The target is an SSI family serine proteinase inhibitor from Planosporangium, or possibly one domain of it: MTAPSAATLSAARTTLLLTAARGEDGDRVDRTAVLTCAPAGGTHPAASQACGELSSVAGEVAALSEGSGSCILMYDPVTVTLRGWWQGEEKYFRATYSNSCVLHRQTHAVFDF

The starting binder is an antibody Fv: VH: QVQLQESGPGLVAPSQSLSITCTVSGFSLTSYSVNWVRQPPGKGLEWLGMIKKDGSTSYNSALKSRLSISKDNSKSQVFLKMNSLHTDDTARYYCARNNPDFILYWGQGTTLTVSS VL: DIVLTQSPASLSASVGETVTITCRASGNVVYLVAWYQQKQGKSPQLLVYYAQVLADGVPSRFSGSGSGTQYSLKINSLQPDDFGSYYCQHYYRGLATFGGGTKLEIK

Predicted starting complex, target first:
Amino acid sequence: MTAPSAATLSAARTTLLLTAARGEDGDRVDRTAVLTCAPAGGTHPAASQACGELSSVAGEVAALSEGSGSCILMYDPVTVTLRGWWQGEEKYFRATYSNSCVLHRQTHAVFDF
Amino acid sequence: QVQLQESGPGLVAPSQSLSITCTVSGFSLTSYSVNWVRQPPGKGLEWLGMIKKDGSTSYNSALKSRLSISKDNSKSQVFLKMNSLHTDDTARYYCARNNPDFILYWGQGTTLTVSS
Amino acid sequence: DIVLTQSPASLSASVGETVTITCRASGNVVYLVAWYQQKQGKSPQLLVYYAQVLADGVPSRFSGSGSGTQYSLKINSLQPDDFGSYYCQHYYRGLATFGGGTKLEIK
């Protein structure tokens, strides 16, 4: 089958849409980024670092190791999503963190945009 | 390779019901959602609804009272049913696989003419 | 319910020109915008997803941009094969909608 004029998607692609929203319900998105990997790119300001961190966990954000440092125990929630493809496999992640400090400690550069 | 193919009756009288079948190959209906989209002659695309991988459905609110989407995972078939047809329902009807935030694969479409 | 208003509805241009088609959403659609090309008598084909990412095999003269409620498809250096209709689409939480379309005719 050849369809050179037809759009396709690479089986090995990594393309992710990342969002962050204030609050718990995720409807008020105020930050977004497109992240591509291999090669790193998109609109993510730290694409290479984010790709490397996700590679260490095969694209599973929940598997990232918690960073060091302490956060003030203030409830100012942020809800994040990651959706798209990691090396051709569909991925979806959604979580609410108690504040942006906790978000950064748990997800490192992935949601720093 | 992913393929979707629609089959339907071609010509139906007003007030009757439409049934169109989408037969898919190259993927499992338990892994991907399928949309129905129509296009009246010379007009734009109109989304009708979708059936998700878990079997739940959503519909265009303007047409929801007349539409039903179902599937048979084991036969790799998705079904569109529409009641109370009008001549305005004359269109090319497509099924298309969702990926998951946009459509990538489209069937060739099947033409329905609603005429007495 | 999100409504997509696409402009212009039709457009004539010469080979080699650059054109821009716009898609305005009734609410913030957060880069969840796709663009499709439909040639006469054919099924639609994906050009762009996530507002700016080209599908594989789409020439680099196509580009998508935008944020919030305003999105655009730009076609640089039009080729004869580019004429046809173009649609934007938004999908969110199991609901999709299409813009009204833009018919691109070559002079």

The site spans the target's helix around Thr8, strands carrying Thr15, Leu17, Thr32, Val34 and Arg83, and loop residues including Leu9, Val29 and Trp85. The binder meets it with heavy-chain CDR-H3 and light-chain CDR-L1, CDR-L2 and a framework residue. Numbering runs sequentially along each chain, and residues without a heavy-chain or light-chain label belong to the target.

Every structure and outcome here is computed, not measured in an assay. Each candidate is built from, and compared with, the best design so far, called the template.

Q: Heavy-chain Leu104 and light-chain Asp56 both touch Thr8 and Leu9, and the aspartate also hydrogen-bonds to the backbone of Thr8 and Ser10. Are heavy-chain L104F and light-chain D56G together deleterious to predicted binding?

A: Yes, severely, and the template stays. No reliable pose emerges. Phenylalanine may crowd the helix, or glycine may loosen CDR-L2; this pair cannot tell us which.

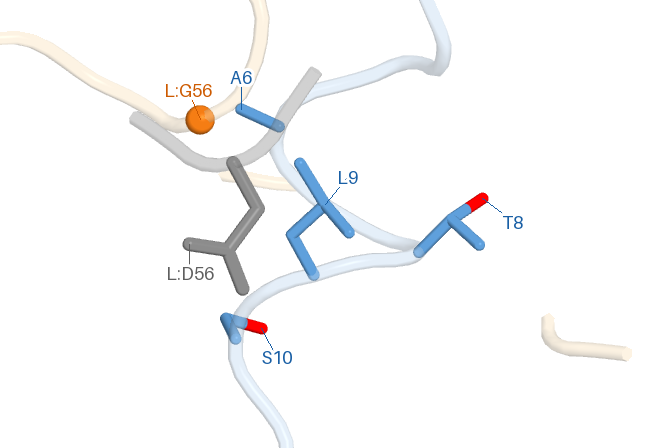
Light-chain D56G beside Thr8, Leu9 and Ser10, with the old side chain gray, the new one orange and target residues blue. Only one of the repeated predictions is pictured each time, with dashes for its possible hydrogen bonds; the text goes by what most predictions agree on, which may be fewer bonds.

Q: Light-chain Tyr31 lies against Leu17 and Thr32. True or false: Y31M makes a weaker predicted binder.

A: False, it is predicted to be stronger and becomes the template. Methionine keeps Thr32 but gives up Leu17, so the contacts alone do not explain the gain. Perhaps a flexible side chain settles against these strands more easily than a rigid ring.

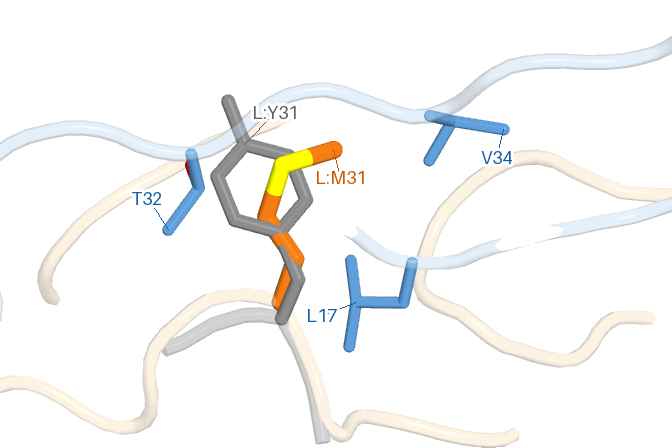
Light-chain Y31M with Leu17, Thr32 and Val34.

Q: Light-chain Tyr49, in the framework, touches Leu9 and Thr15, while light-chain Tyr50 covers Thr15, Leu17, Gly84 and Trp85. Is Y49L with Y50R a predicted upgrade over the template?

A: No, it is a steep downgrade, with no dependable placement on the target. Two rings disappear and a positive charge arrives at a largely nonpolar patch, and either could be responsible.

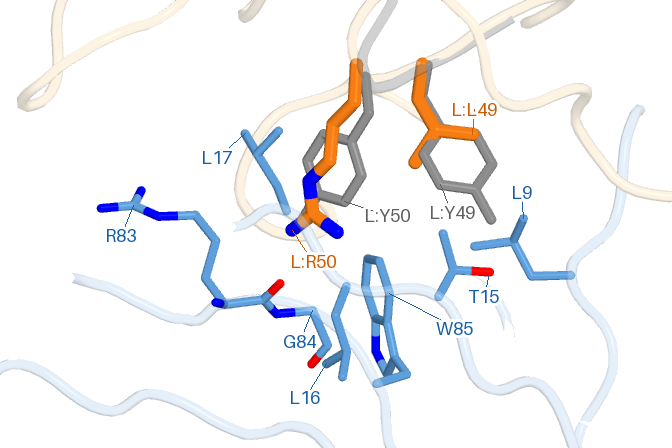
Light-chain Y49L and Y50R, overlaid on the template's pose, near Leu9, Thr15, Leu17 and Trp85.

Q: Heavy-chain Asp101 forms a salt bridge with Arg83, and light-chain Asp56 holds the stretch from Thr8 to Ser10. Heavy-chain D101S with light-chain D56G: keep or toss?

A: Toss; predicted binding worsens drastically and the pose becomes uncertain. Serine cannot supply the charge that pairs with Arg83. Yet D56G also appeared in the first candidate, so we cannot pin the loss on the salt bridge.

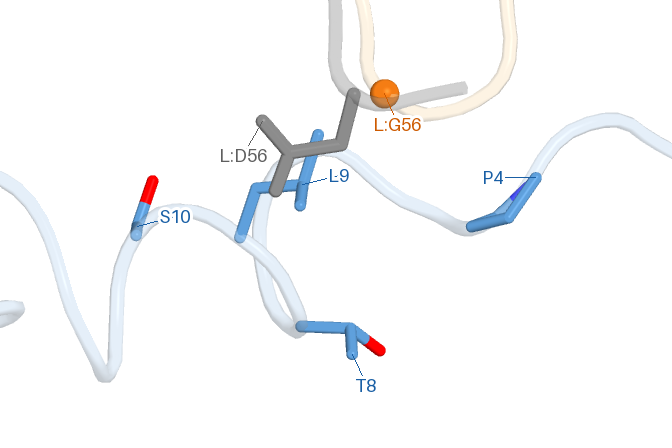
Light-chain D56G near Thr8, Leu9 and Ser10.

Q: Heavy-chain Phe102 contacts Leu9 and Trp85, and light-chain Tyr49 contacts Leu9 and Thr15. Is the interaction likely to be reinforced by heavy-chain F102W with light-chain Y49S?

A: No, it is predicted to be badly undermined, leaving no trustworthy pose. One side chain grows and the other shrinks around Leu9, and the extra bulk probably cannot fill the space vacated. Their separate effects are unknown.

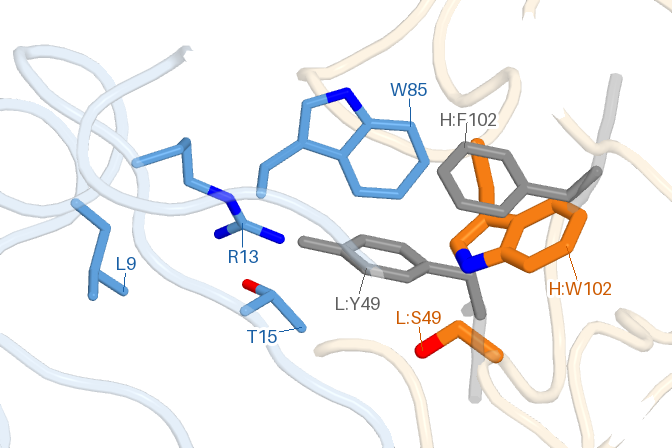
Heavy-chain F102W and light-chain Y49S around Leu9, Thr15 and Trp85.

Q: Heavy-chain Asp101 pairs with Arg83, and light-chain Asn28 hydrogen-bonds to the backbone of Val29. Are heavy-chain D101W and light-chain N28K deleterious to predicted binding?

A: Yes, strongly, and no convincing complex forms. Tryptophan cannot make the salt bridge, and lysine may be too long for the backbone bond. Both candidates lacking this aspartate fare poorly, though each carries a second change.

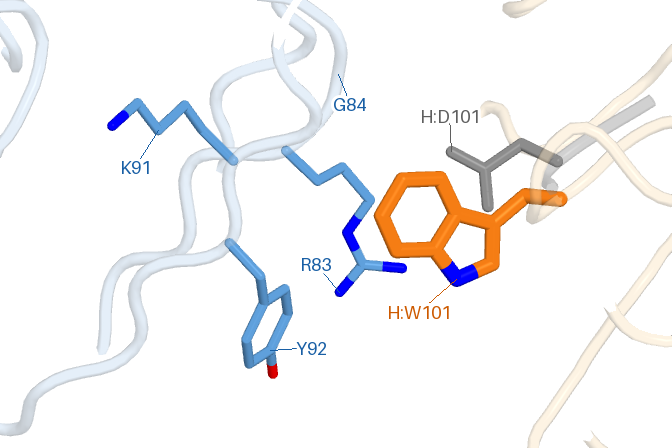
Heavy-chain D101W near Arg83, Lys91 and Tyr92.

Q: Heavy-chain Phe102 rests on Leu9 and Trp85, and heavy-chain Leu104 on Leu9. True or false: F102L with L104W weakens predicted binding.

A: True, so the template stands. Neither new residue holds a consistent contact. Heavy-chain Ile103 reaches Trp85, while light-chain Asp56 leaves Thr8 and Leu9 for a salt bridge with Arg13. Moving bulk along CDR-H3 seems to unsettle the packing around Leu9.

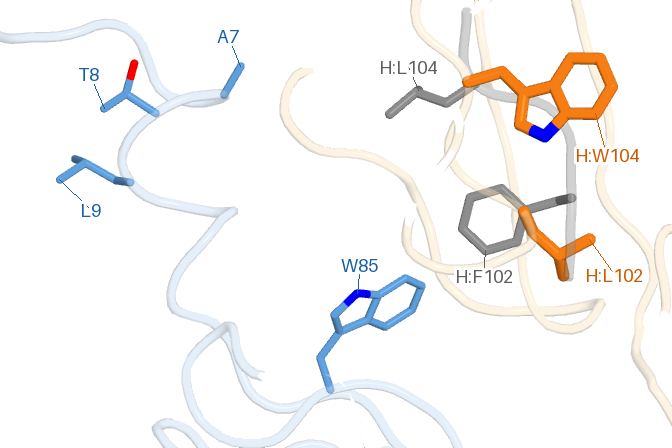
Heavy-chain F102L and L104W near Thr8, Leu9 and Trp85.

Q: Light-chain Tyr50 spans Thr15, Leu17, Gly84 and Trp85. Is Y50S, on its own, a predicted upgrade?

A: No, it is a major downgrade, and the binder finds no assured pose. Serine offers a hydroxyl without the ring, which suggests that the ring's broad surface is what this patch needs.

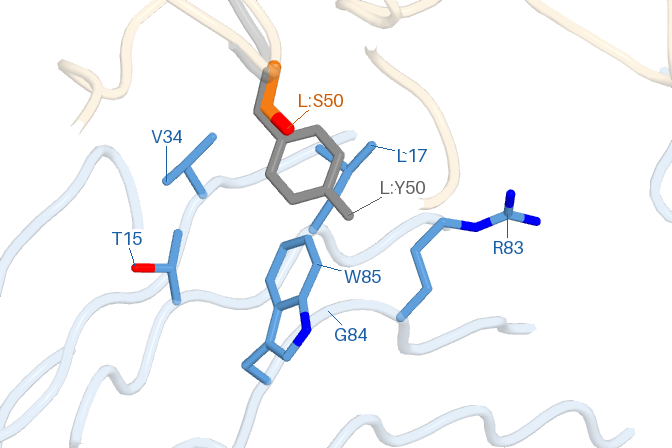
Light-chain Y50S, overlaid on the template's pose, with Thr15, Leu17, Gly84 and Trp85.

Q: Heavy-chain Pro100 touches Trp85 and Glu90, and heavy-chain Phe102 touches Leu9 and Trp85. P100I with F102Y: keep or toss?

A: Toss; modelled binding worsens. The isoleucine meets Gly84 and Glu90, and the new tyrosine hydrogen-bonds to Trp85. The pose shifts: light-chain Asp56 pairs with Arg13, heavy-chain Leu104 and light-chain Tyr49 lose Leu9, and light-chain Tyr50 loses Trp85. The polar gains apparently do not repay the lost packing.

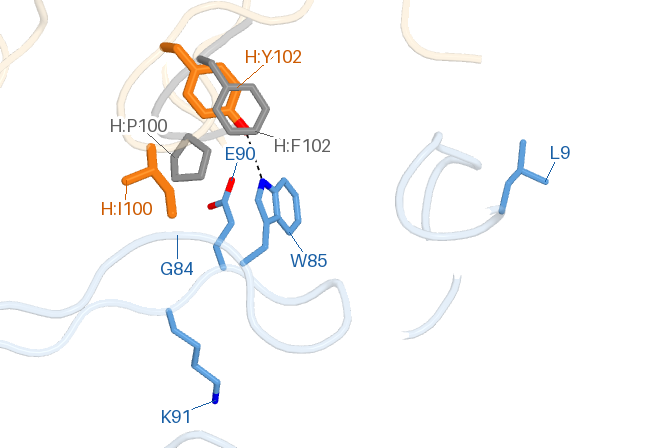
Heavy-chain P100I and F102Y with Leu9, Gly84, Trp85 and Glu90.

Q: Return to light-chain Tyr50, over Thr15, Leu17, Gly84 and Trp85. Is the interaction likely to be reinforced by Y50F?

A: No, it is predicted to stay much as it is, and the template keeps its tyrosine. Phenylalanine preserves the same contacts, while light-chain Tyr49 trades Thr15 for Trp85. The hydroxyl looks dispensable.

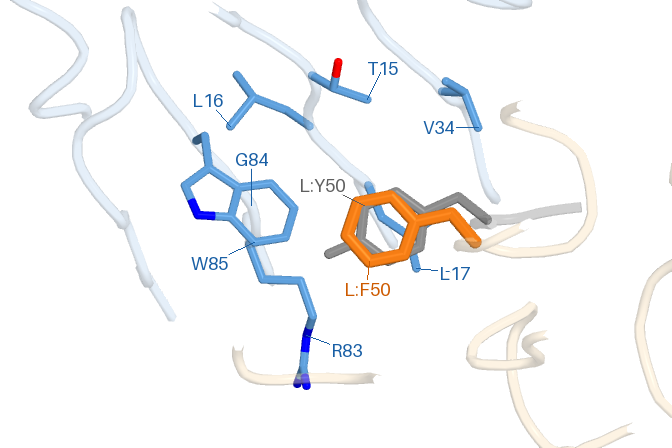
Light-chain Y50F with Thr15, Leu17, Gly84 and Trp85.

Q: Is Y50N, replacing that same light-chain tyrosine on that same patch, deleterious to predicted binding?

A: Yes, greatly, with no credible pose. Like serine, asparagine is small and polar, and it probably cannot cover Leu17 and Trp85 together as either aromatic residue does.

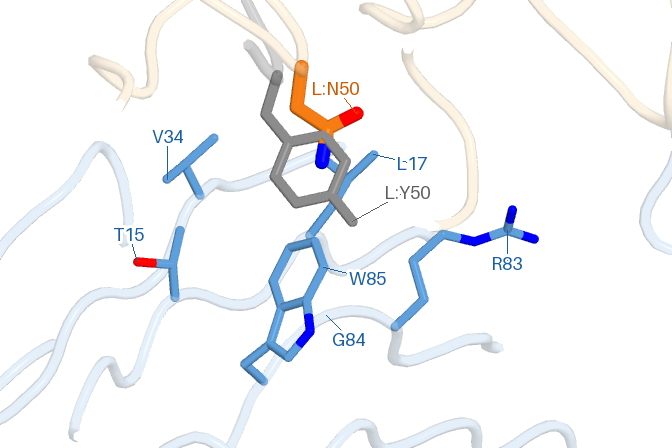
Light-chain Y50N, overlaid on the template's pose, near Thr15, Leu17 and Trp85.

Q: Heavy-chain Pro100 sits against Trp85 and Glu90. True or false: P100M makes a weaker predicted binder.

A: False, predicted binding strengthens, and this becomes the template, with light-chain Y31M retained. Methionine leaves Glu90 and lies along Arg83, Gly84 and Trp85, while heavy-chain Asp101 now packs against its salt-bridge partner, Arg83. A long, unbranched side chain plausibly follows this surface better than compact proline.

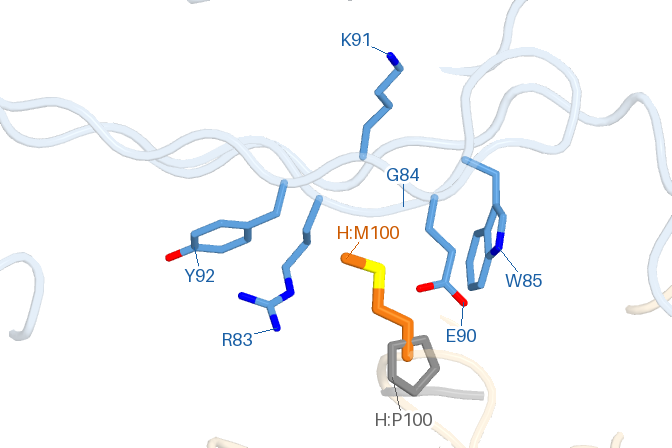
Heavy-chain P100M with Arg83, Gly84, Trp85 and Glu90.

Q: Heavy-chain Phe102 still touches Leu9 and Trp85. Is F102E a predicted upgrade over the template?

A: No, it is a downgrade. Glutamate loses Leu9, keeps Trp85 and forms a salt bridge with Arg13. Heavy-chain Lys53 also pairs with Glu90, and heavy-chain Asn99 touches Trp85. Stripping water from a charge in these greasy surroundings may cost more than the new bridges return.

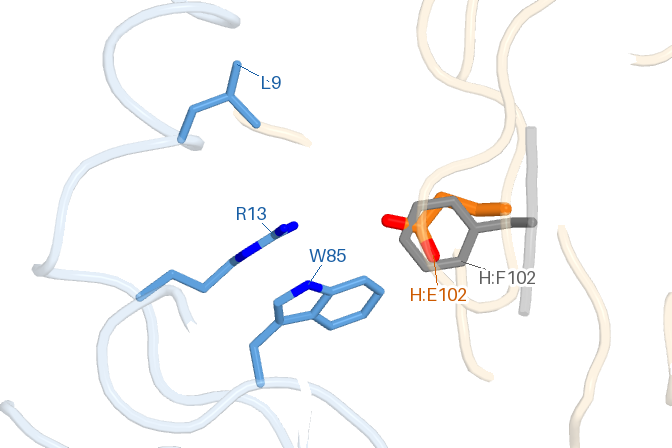
Heavy-chain F102E with Leu9, Arg13 and Trp85.

Q: Light-chain Val53 leans on Thr15. V53W: keep or toss?

A: Toss; predicted binding falls sharply and no pose is well supported. Tryptophan is probably too large for this spot and may prop CDR-L2 away from the strand.

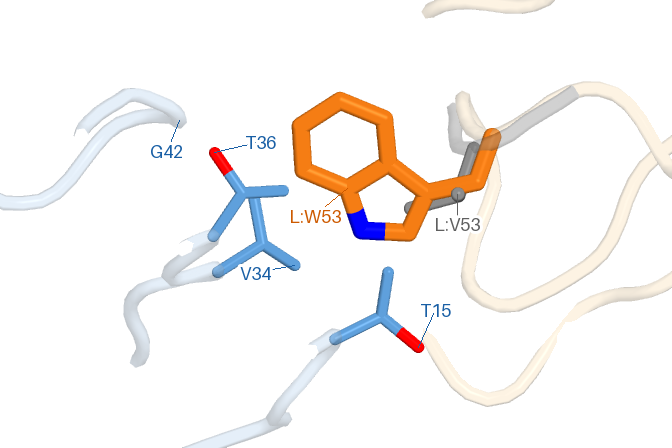
Light-chain V53W near Thr15, Val34 and Thr36.

Q: Heavy-chain Phe102 bridges Leu9 and Trp85, while light-chain Ala55 only grazes Ala7, Thr8 and Leu9. Are heavy-chain F102G and light-chain A55P likely to reinforce the interaction?

A: No, they are predicted to undermine it greatly. The proline does nestle against Ala7 and Leu9, but the glycine holds no lasting contact. Heavy-chain Met100 loses Gly84 and Trp85, and heavy-chain Asp101 loses its packing on Arg83. Glycine may slacken CDR-H3, although the proline could share the blame.

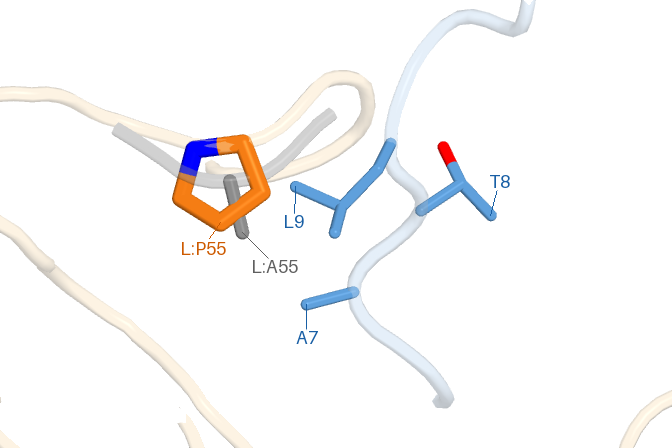
Light-chain A55P beside Ala7, Thr8 and Leu9.

Q: Stay with heavy-chain Phe102, between Leu9 and Trp85. Is F102V deleterious to predicted binding?

A: No, it is about neutral, and the template is unchanged. Valine keeps Trp85 but not Leu9. Light-chain Tyr49 gains Arg13, while heavy-chain Met100 loses Gly84 and heavy-chain Asp101 its packing on Arg83. A modest nonpolar group against Trp85 seems sufficient, which points to charge as glutamate's problem here.

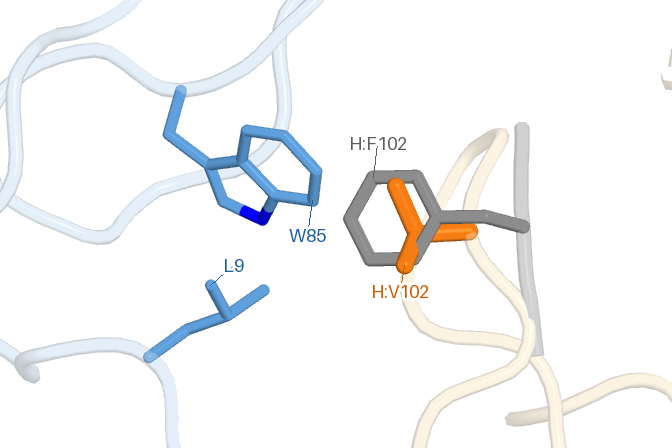
Heavy-chain F102V with Leu9 and Trp85.

Q: Light-chain Tyr49 packs against Leu9 and Thr15. True or false: Y49H weakens predicted binding.

A: True, and we keep the tyrosine. Histidine exchanges those contacts for a hydrogen bond to Arg13. Light-chain Met31 gains Val34, and heavy-chain Asp101 loses its packing on Arg83. The smaller, more polar ring likely covers Leu9 too poorly.

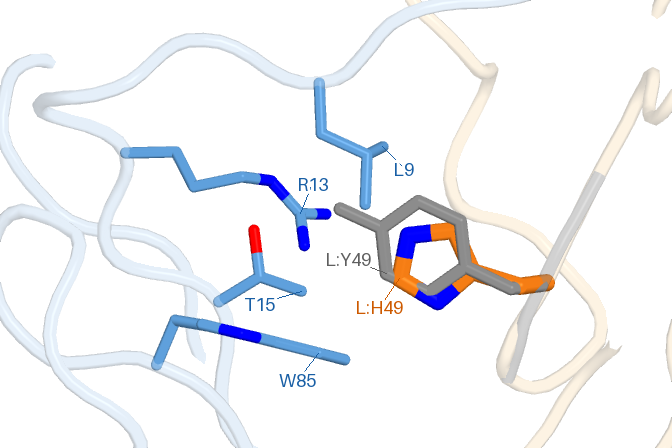
Light-chain Y49H with Leu9, Arg13 and Thr15.

Q: Light-chain Val30 touches Val29, and light-chain Gln52 touches Val34. Is V30A with Q52L a predicted upgrade?

A: Yes, it is an upgrade, and both changes enter the template. Each position keeps its partner, and light-chain Met31 adds Val34. Leucine should suit a valine better than polar glutamine does, and alanine may let CDR-L1 settle closer, but we cannot divide the credit.

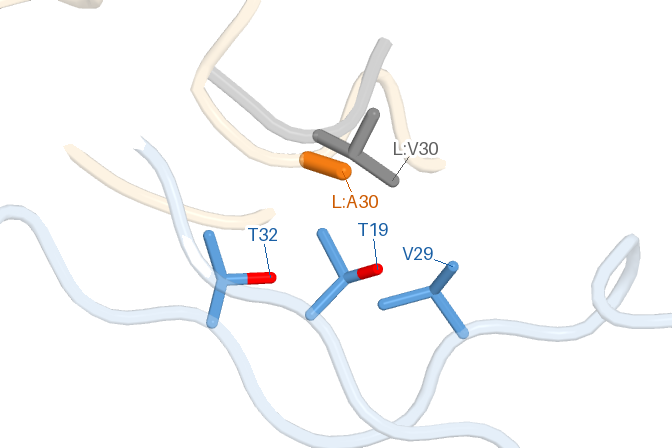
Light-chain V30A with Thr19, Val29 and Thr32.

The best design overall carries heavy-chain P100M and light-chain V30A, Y31M and Q52L. It is predicted to bind far better than the start, with a confidently modelled interface.

Its sequence is: VH: QVQLQESGPGLVAPSQSLSITCTVSGFSLTSYSVNWVRQPPGKGLEWLGMIKKDGSTSYNSALKSRLSISKDNSKSQVFLKMNSLHTDDTARYYCARNNMDFILYWGQGTTLTVSS VL: DIVLTQSPASLSASVGETVTITCRASGNVAMLVAWYQQKQGKSPQLLVYYALVLADGVPSRFSGSGSGTQYSLKINSLQPDDFGSYYCQHYYRGLATFGGGTKLEIK

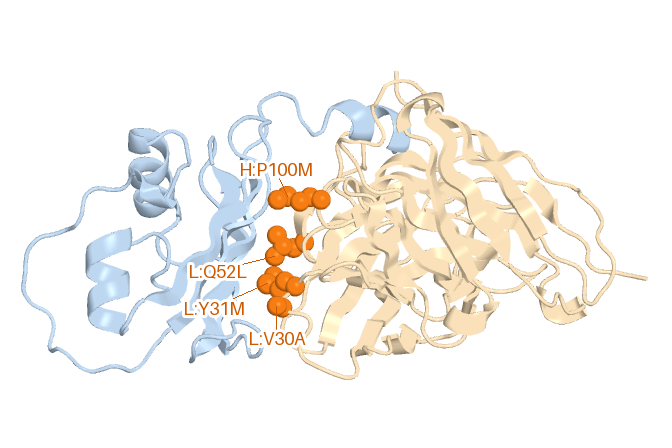
The final complex, with the target pale blue, the binder pale orange and side chains that differ from the start as orange spheres.

So what does this target want? The predictions favor nonpolar coverage of Leu9, Thr15, Leu17 and Trp85. The clearest need is an aromatic ring at light-chain 50, either tyrosine or phenylalanine, flanked by tyrosine at 49 and a small residue such as valine at 53. In the heavy chain they favor methionine at 100, along Arg83 to Trp85, and phenylalanine or valine at 102. Toward Val29, Thr32 and Val34, they favor light-chain methionine at 31 and the pairing of alanine at 30 with leucine at 52.

Heavy-chain Asp101, with its bridge to Arg83, seems worth retaining, as do heavy-chain Leu104 and light-chain Asn28 and Asp56, though these were altered only in pairs. The predictions discourage small polar residues at light-chain 50, tryptophan at light-chain 53, negative charge at heavy-chain 102, and trading packing around Leu9 for polar bonds to Arg13.